The target is a C-type lysozyme inhibitor domain-containing protein from an unclassified Microcoleus, and the sequence may cover just one domain of it.

Target sequence: MKKKYIFLGVTLSFVSIAGSNATAQQLECFGRICVNPESVSFNQSRFPGAPSYEVREFYGTTEYNNGPVVSEMEVDCEERQFRTVRVKNGRRWRTSDPRWTLVGENDTESDLGNLVNYICEMPLDE

The binder is a 122-residue nanobody (VHH), numbered sequentially along its chain rather than by an antibody scheme.

Starting sequence: QVQLVESGGGLVQAGASLRLSCAASGSISDNFYNDFGWYRQAPGKQRELVAAISVADGNTNYADSVKGRFTISRDRAKNMVYLQMNSLKPEDTAVYYCNFLGFINLNLYDSWGQGTQVTVSS

Here is the predicted structure of the unmutated complex.
Amino acid sequence: MKKKYIFLGVTLSFVSIAGSNATAQQLECFGRICVNPESVSFNQSRFPGAPSYEVREFYGTTEYNNGPVVSEMEVDCEERQFRTVRVKNGRRWRTSDPRWTLVGENDTESDLGNLVNYICEMPLDE
Amino acid sequence: QVQLVESGGGLVQAGASLRLSCAASGSISDNFYNDFGWYRQAPGKQRELVAAISVADGNTNYADSVKGRFTISRDRAKNMVYLQMNSLKPEDTAVYYCNFLGFINLNLYDSWGQGTQVTVSS
């Protein structure tokens, strides 16, 4: 069973991600990207351009101007890179042709650097 | 990379109309979710969303303070986004910024223009 933790930050109400119960969830936001920390898992990516090793996969929202859009995202902690792999539009997922965005070593100044640090510093479940 | 250039600002009297334009350059990846927004920032205040429009389906959203007075629209062929501002009030005085959030060459960008000043005198 994966360990869960609560992070102090801006709390956003988000009802139903990936079929979860309709309860408020705490999201951790890094600029436009908000992470559901309970959704983070360690898996072999099923999307093109994936490394041979497991990456952190997670759900959250991308905070678009017209509202939050549920997104599926990946962080590769070995190469320190991020991508969005799917974006939800209404009831349908749209699979992107995902490209990785590299993040600098120990970047603590950009939103994306802070996101990657947050994801990669999460405790692993046994 | 997307470049955004706003225009159409100026000084007008209360009750007047203005149309702001935002010229976008770059090839938007229509396979993904992309949108534009108009924001404004008055002196000493935080930047706030005024209106938004989704690229693919044209769905719009407005701040309560501008509903019924402002209209966001897009000309897909010219890659232009407009903000029609009617019944202007002194409290609409601000720098107006165009924003794009979406995918260019398969990467996510959060792009801002430099802004255009709108001043509404009483």

The site spans several target strands and their adjoining loops. In the starting design, target N65 and N66 sit among binder D35, Y39, L49, A52, S54, N59 and N99. Binder Y33 and L101 lie against target Y64, binder D110 forms a salt bridge with target R32, and binder F32 and L106 reach the target's S96 to R99 loop. All structures and binding effects here are computed, and only experiments could confirm them.

## Trial 1: N107I/L108S

Annotation for N107I/L108S: predicted to be a far worse binder. In the parent sequence, these CDR3 residues are peripheral, with N107 grazing target R99 and T101, and L108 grazing target I33, T62 and Y64. The variant has no reliable bound structure, and such faint contacts do not explain so large a loss. Neither mutation is kept.

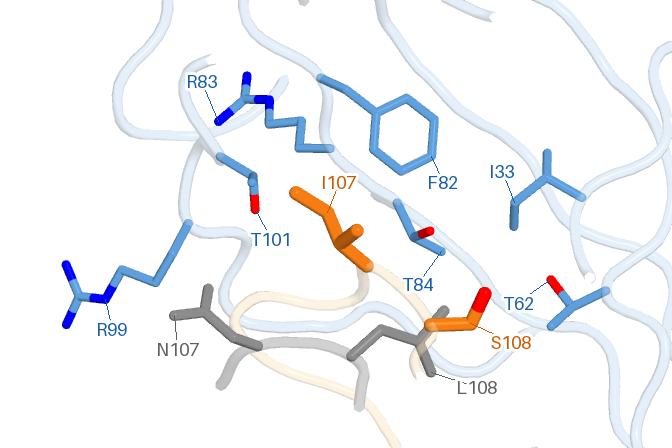
N107I/L108S laid onto the parent pose near target T62, R99 and T101, with old side chains gray, new ones orange and target residues blue. Throughout, dashed lines are the polar contacts of just the one model drawn; the text goes by what most predictions agree on, which may be fewer bonds.

## Trial 2: Y33P/L106R

Logged Y33P/L106R. Predicted affinity for the target: improved. In CDR1, P33 retains the tyrosine's backbone hydrogen bond to target Y64 and its packing against Y64 and V69, while adding V87 and N89. Nearby, binder N31 gains a backbone hydrogen bond to target N89, and binder F32 reaches target R94 and T95. The compact, rigid proline may let the loop settle closer to these strands.

In CDR3, L106 lies against target D97 and R99, whereas R106 lies against S96 and D97 and pairs its backbone with that of D97. Binder F103 loses contact with target T84. Either mutation could account for the gain, and both enter the parent sequence.

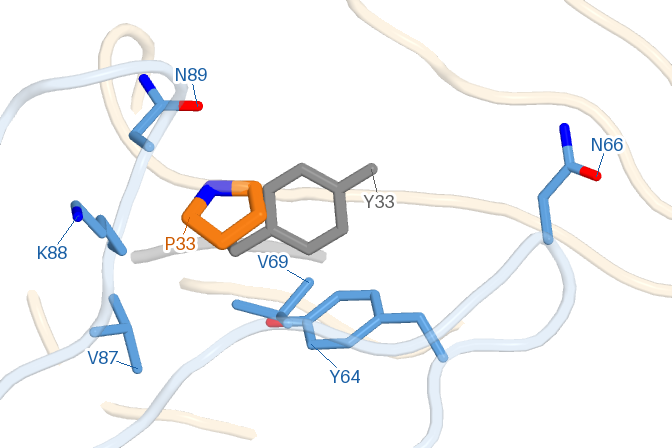
Y33P beside target Y64, V69, V87 and N89.

## Trial 3: N61H/Y109V

With N61H/Y109V engineered into the binder, the target is expected to find it a far looser partner. N61 in CDR2 only brushes target N66, as Y109 in CDR3 does target R99. The variant cannot be placed with confidence, and the old contacts offer no clear cause. The parent sequence stands.

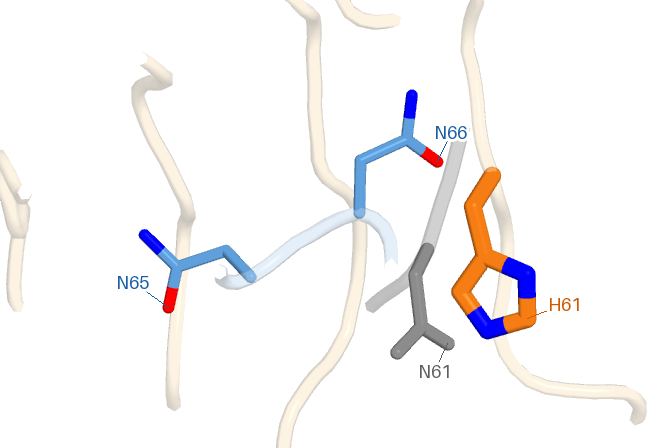
N61H near target N65 and N66.

## Trial 4: D35S/G37R

Relative to the parent sequence, D35S/G37R greatly weakens the modelled association. D35 in CDR1 rests against target Y64 and N65 and hydrogen-bonds to the N65 side chain and the backbone of N65 and N66. G37 sits just within reach of target N65. No dependable pose emerges, but serine is probably too short to reproduce the carboxylate's network, and arginine may crowd the same loop. The pair is dropped.

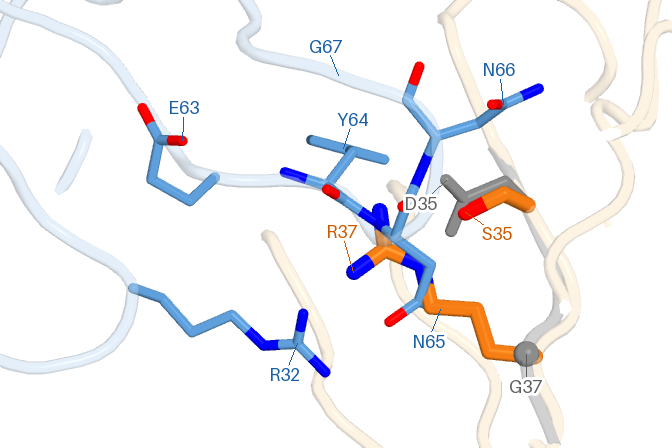
D35S/G37R laid onto the parent pose, with target R32, Y64, N65 and N66.

## Trial 5: F32V/L108Y

If F32V/L108Y is made, binding is predicted to be severely compromised. The ring of F32 in CDR1 covers target V87, R94, T95 and S96, while L108 only skims target T62, Y64, T84 and R99. The variant's placement is uncertain. A short, branched valine plausibly cannot span the same surface, although the larger tyrosine at 108 may also interfere. Neither carries forward.

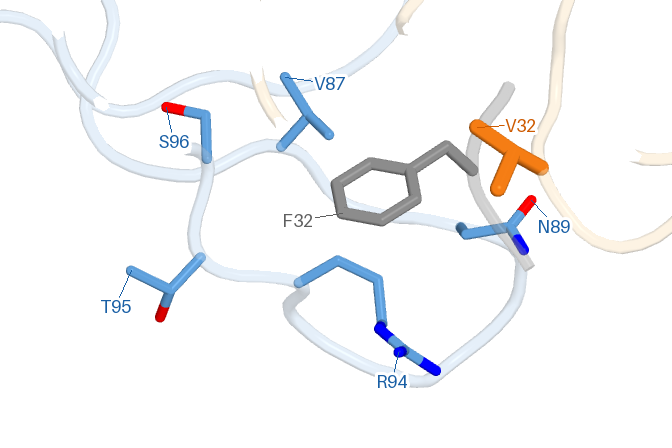
F32V overlaid on the parent pose beside target V87, R94, T95 and S96.

## Trial 6: D35H/S54Y

Predicted binding verdict for D35H/S54Y: much worsened. Both positions address the target's asparagine loop, D35 through its bonds to N65 and N66, and S54 in CDR2 through a hydrogen bond to N66. No trustworthy complex results. Two rings in place of small polar groups probably disturb the spacing these bonds need. The parent sequence is unchanged.

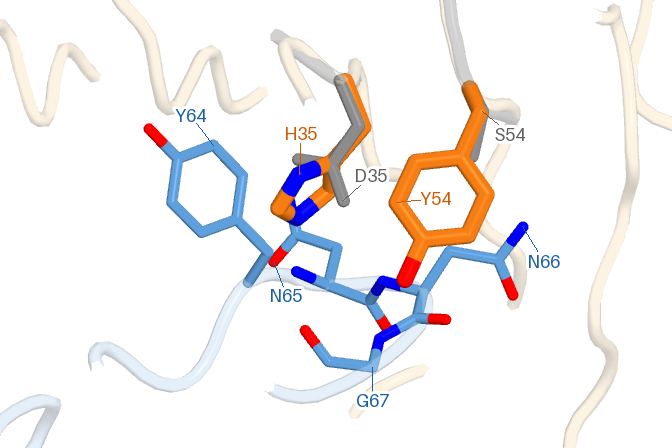
D35H/S54Y overlaid on the parent pose around target Y64, N65 and N66.

## Trial 7: L101F/N107R

Annotation for L101F/N107R: predicted to be a better binder. In CDR3, F101 keeps the leucine's contacts with target R32 and Y64 and extends to T62. An aromatic ring generally suits a surface made of arginine and tyrosine.

R107 still rests against target R99, but gives up the asparagine's hydrogen bond to it and brings two positive charges together, which looks unfavorable. Its neighbor, binder R106, gains a hydrogen bond to the backbone of target S96. The two contributions cannot be separated here, and both mutations join the parent sequence.

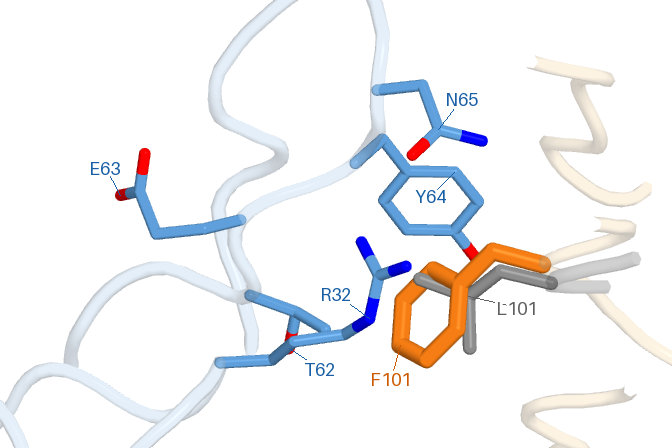
L101F beside target R32, T62 and Y64.

## Trial 8: F32L/G102I

Logged F32L/G102I. Computed affinity for the target: sharply worsened. In the parent sequence, F32 lies across target V87, R94 and T95, and G102 in CDR3 scarcely meets target Y64. With no credible pose for the variant, the cause is a matter of inference: leucine lacks the flat ring, and isoleucine may not fit the space or backbone shape that glycine allows. Both are discarded.

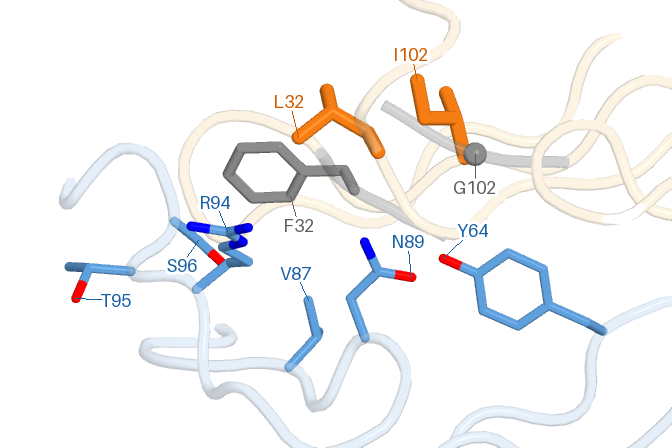
F32L/G102I laid onto the parent pose, with target Y64, V87, R94 and T95.

## Trial 9: N59D/F101L

With N59D/F101L built in, the target is predicted to find the binder an essentially unchanged partner. D59 in CDR2 preserves the hydrogen bond to target N66, as suits a bond made by the binder's backbone. Returning to L101 loses target T62 but keeps R32 and Y64. This suggests that the T62 contact matters little, unless D59 offsets its loss. The parent sequence retains N59 and F101.

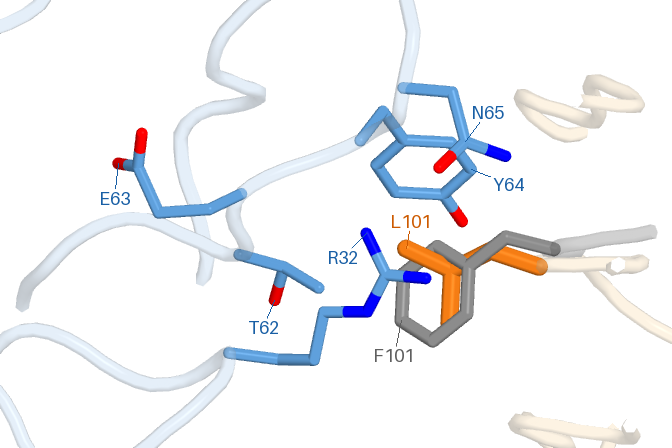
F101L beside target R32, T62 and Y64.

## Trial 10: G37S/G102V

Relative to the parent sequence, G37S/G102V greatly weakens the predicted association. The glycines make only glancing contact, G37 with target N65 and G102 with target Y64, and the variant finds no convincing placement. Direct contacts do not account for this, though either glycine may provide needed clearance or backbone freedom. Both glycines stay.

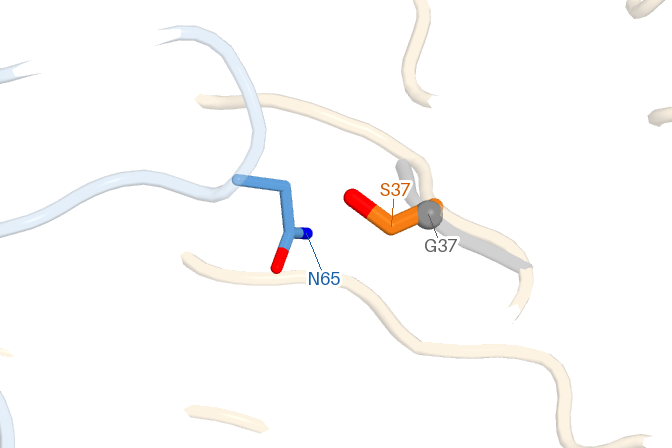
G37S overlaid on the parent pose next to target N65.

## Trial 11: D35A/N59S

If D35A/N59S is made, binding is expected to be badly compromised. The complex cannot be modelled reliably, but alanine has no side-chain group to replace the hydrogen bonds from D35 to target N65 and N66. N59 bonds to target N66 through its backbone, which serine could also do. D35A is thus the likelier cause, although it is not tested alone. Neither is kept.

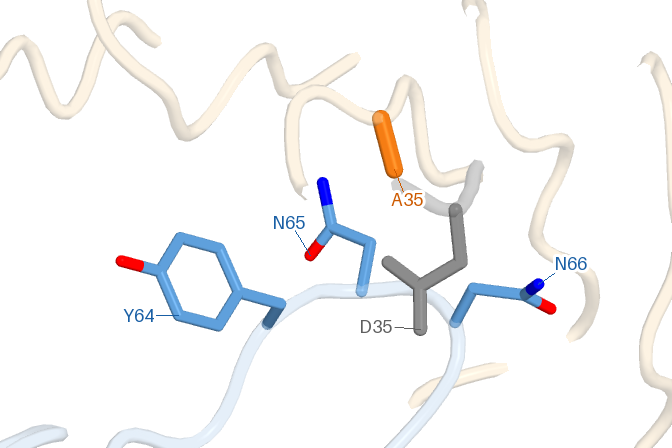
D35A facing target Y64, N65 and N66.

## Trial 12: F32Q/R107H

Computed binding verdict for F32Q/R107H: much worsened. Where F32 covers target V87, R94 and T95, Q32 merely grazes R94. H107 lies against target D97 and R99 without the close pairing of like charges.

The pose shifts, and binder Y39, S54 and D57 gain hydrogen bonds to target R32, N65 and N66, respectively. However, binder N31 loses its bond to target N89, and binder P33 leaves target V87 and N89. The new polar contacts apparently cannot make up for the lost CDR1 packing. The parent sequence stands.

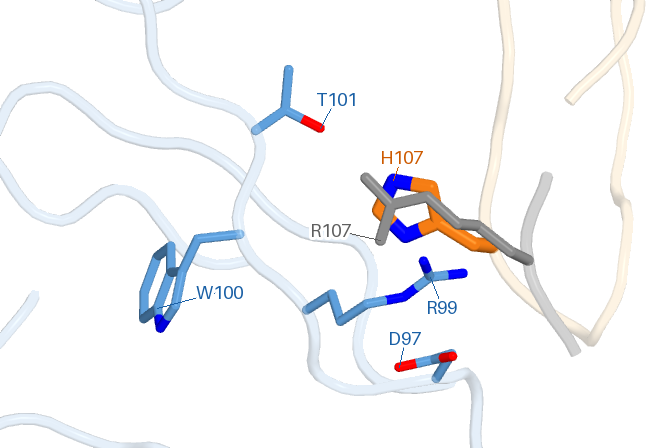
R107H near target D97 and R99.

## Trial 13: P33Y/F103V

Annotation for P33Y/F103V: predicted to be a worse binder. Y33 contacts target Y64, V87 and S96, but lacks the proline's backbone bond to Y64 and its contacts with V69 and N89. In CDR3, F103 rests on target V87, whereas V103 only brushes T101.

The binder shifts, with R106 and L108 picking up target L102 and L112. Binder N31 loses its backbone bonds to target N89 and R94, and binder F32 leaves target V87. Since Y33 does bond to target Y64 in the starting design, tyrosine alone need not explain the displacement. Both mutations are dropped.

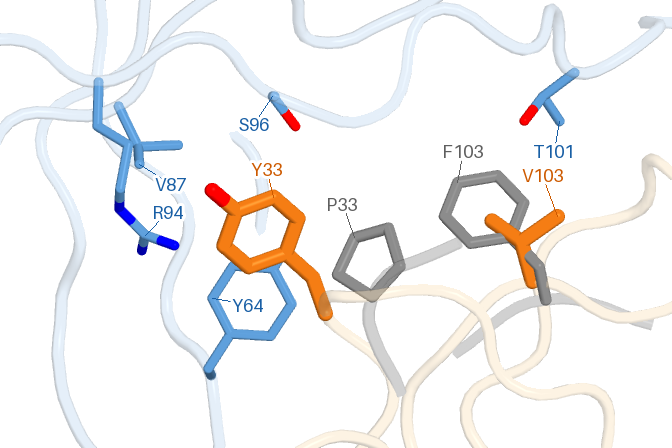
P33Y/F103V with the old binder laid onto the new pose, near target Y64, V87, S96 and T101.

## Trial 14: F32L/D110P

Logged F32L/D110P. Predicted affinity for the target: greatly worsened. The pair removes the ring lying on target V87, R94 and T95, along with the CDR3 carboxylate that forms the salt bridge to target R32. No reliable pose remains. Either loss could be responsible, and proline may also distort the base of CDR3. The parent sequence is retained.

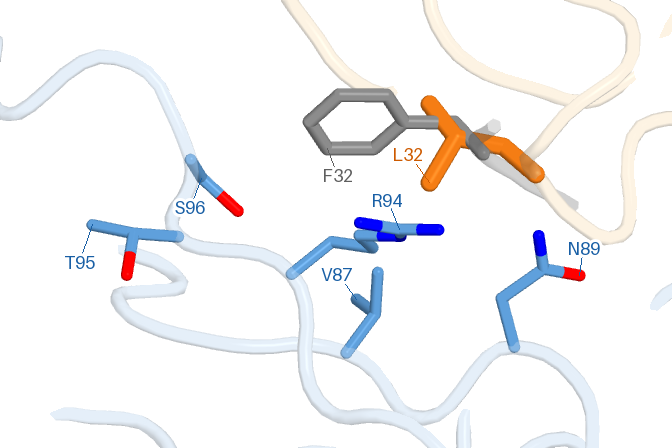
F32L overlaid on the parent pose beside target V87, R94 and T95.

## Trial 15: P33D/R107A

With P33D/R107A engineered in, the target is expected to find the binder a looser partner. D33 still touches target Y64 and adds a hydrogen bond to S96, but loses the backbone bond to Y64 and the packing against V69, V87 and N89. A107 leaves target R99 and only skims T101.

In the shifted pose, binder N31 trades its bonds to target N89 and R94 for one to D97, and binder F32 loses target T95. Binder F103 and L108 gain target F82 and L112. A charged side chain probably suits the valine patch poorly, and any relief of repulsion at 107 does not rescue the pair. Neither carries forward.

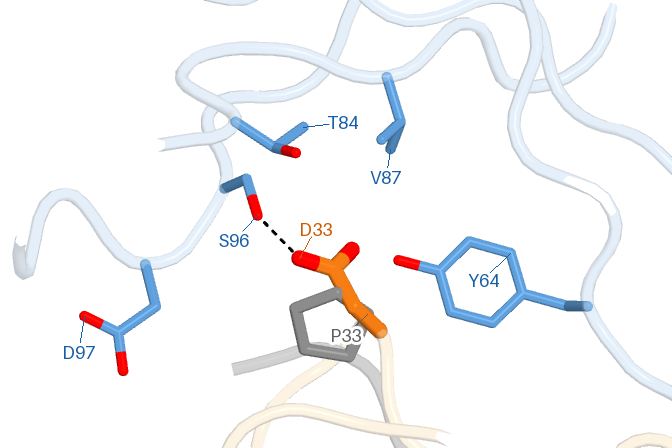
P33D with the old binder laid onto the new pose, near target Y64, V87 and S96.

## Trial 16: F101R/F103N

Relative to the parent sequence, F101R/F103N greatly weakens the computed association. F101 lies against target R32, T62 and Y64, and F103 against target V87. The variant has no well-defined placement. Arginine would plausibly be repelled by target R32, and asparagine is a poor match for a valine surface. The pair is discarded.

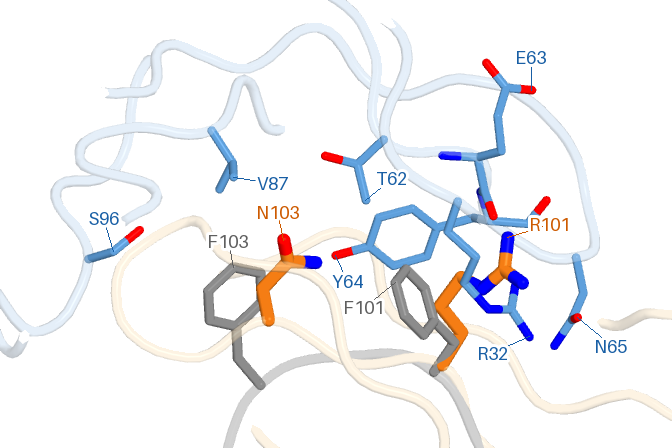
F101R/F103N laid onto the parent pose, with target R32, T62, Y64 and V87.

## The final design and what the target favors

The best design is that of trial 7, carrying Y33P/L101F/L106R/N107R. It is predicted to bind far better than the starting design, and its interface is modelled with confidence.

Final sequence: QVQLVESGGGLVQAGASLRLSCAASGSISDNFPNDFGWYRQAPGKQRELVAAISVADGNTNYADSVKGRFTISRDRAKNMVYLQMNSLKPEDTAVYYCNFFGFINRRLYDSWGQGTQVTVSS

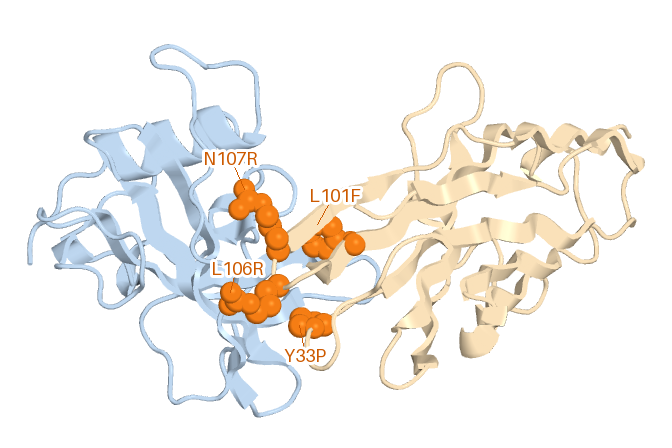
The whole final complex, with the target pale blue, the binder pale orange and the Y33P/L101F/L106R/N107R side chains as orange spheres.

Every trial changes two residues, so preferences at single positions remain inferences. Around target N65 and N66, the predictions favor a close-fitting polar network centered on binder D35 and supported by Y39, S54, N99 and the backbone at 59. Along target Y64, V69, V87, N89, R94 and T95, they favor snug CDR1 packing, with an aromatic ring at 32, a compact proline at 33 and backbone bonds from N31.

In CDR3, they favor phenylalanine or leucine at 101 against target R32 and Y64, phenylalanine at 103 against target V87, and an acid at 110 to pair with target R32. Arginine at 106 suits the target's T95 to D97 stretch, where it hydrogen-bonds to the backbone. Arginine at 107 is accommodated despite nearby target R99.

The predictions argue against replacing binder D35 or F32, putting charged or polar groups at 33, 101 or 103, and adding side chains at G37 or G102. They also favor caution at binder N61, L108 and Y109, where pairs of mutations fare badly even though those residues hardly contact the target.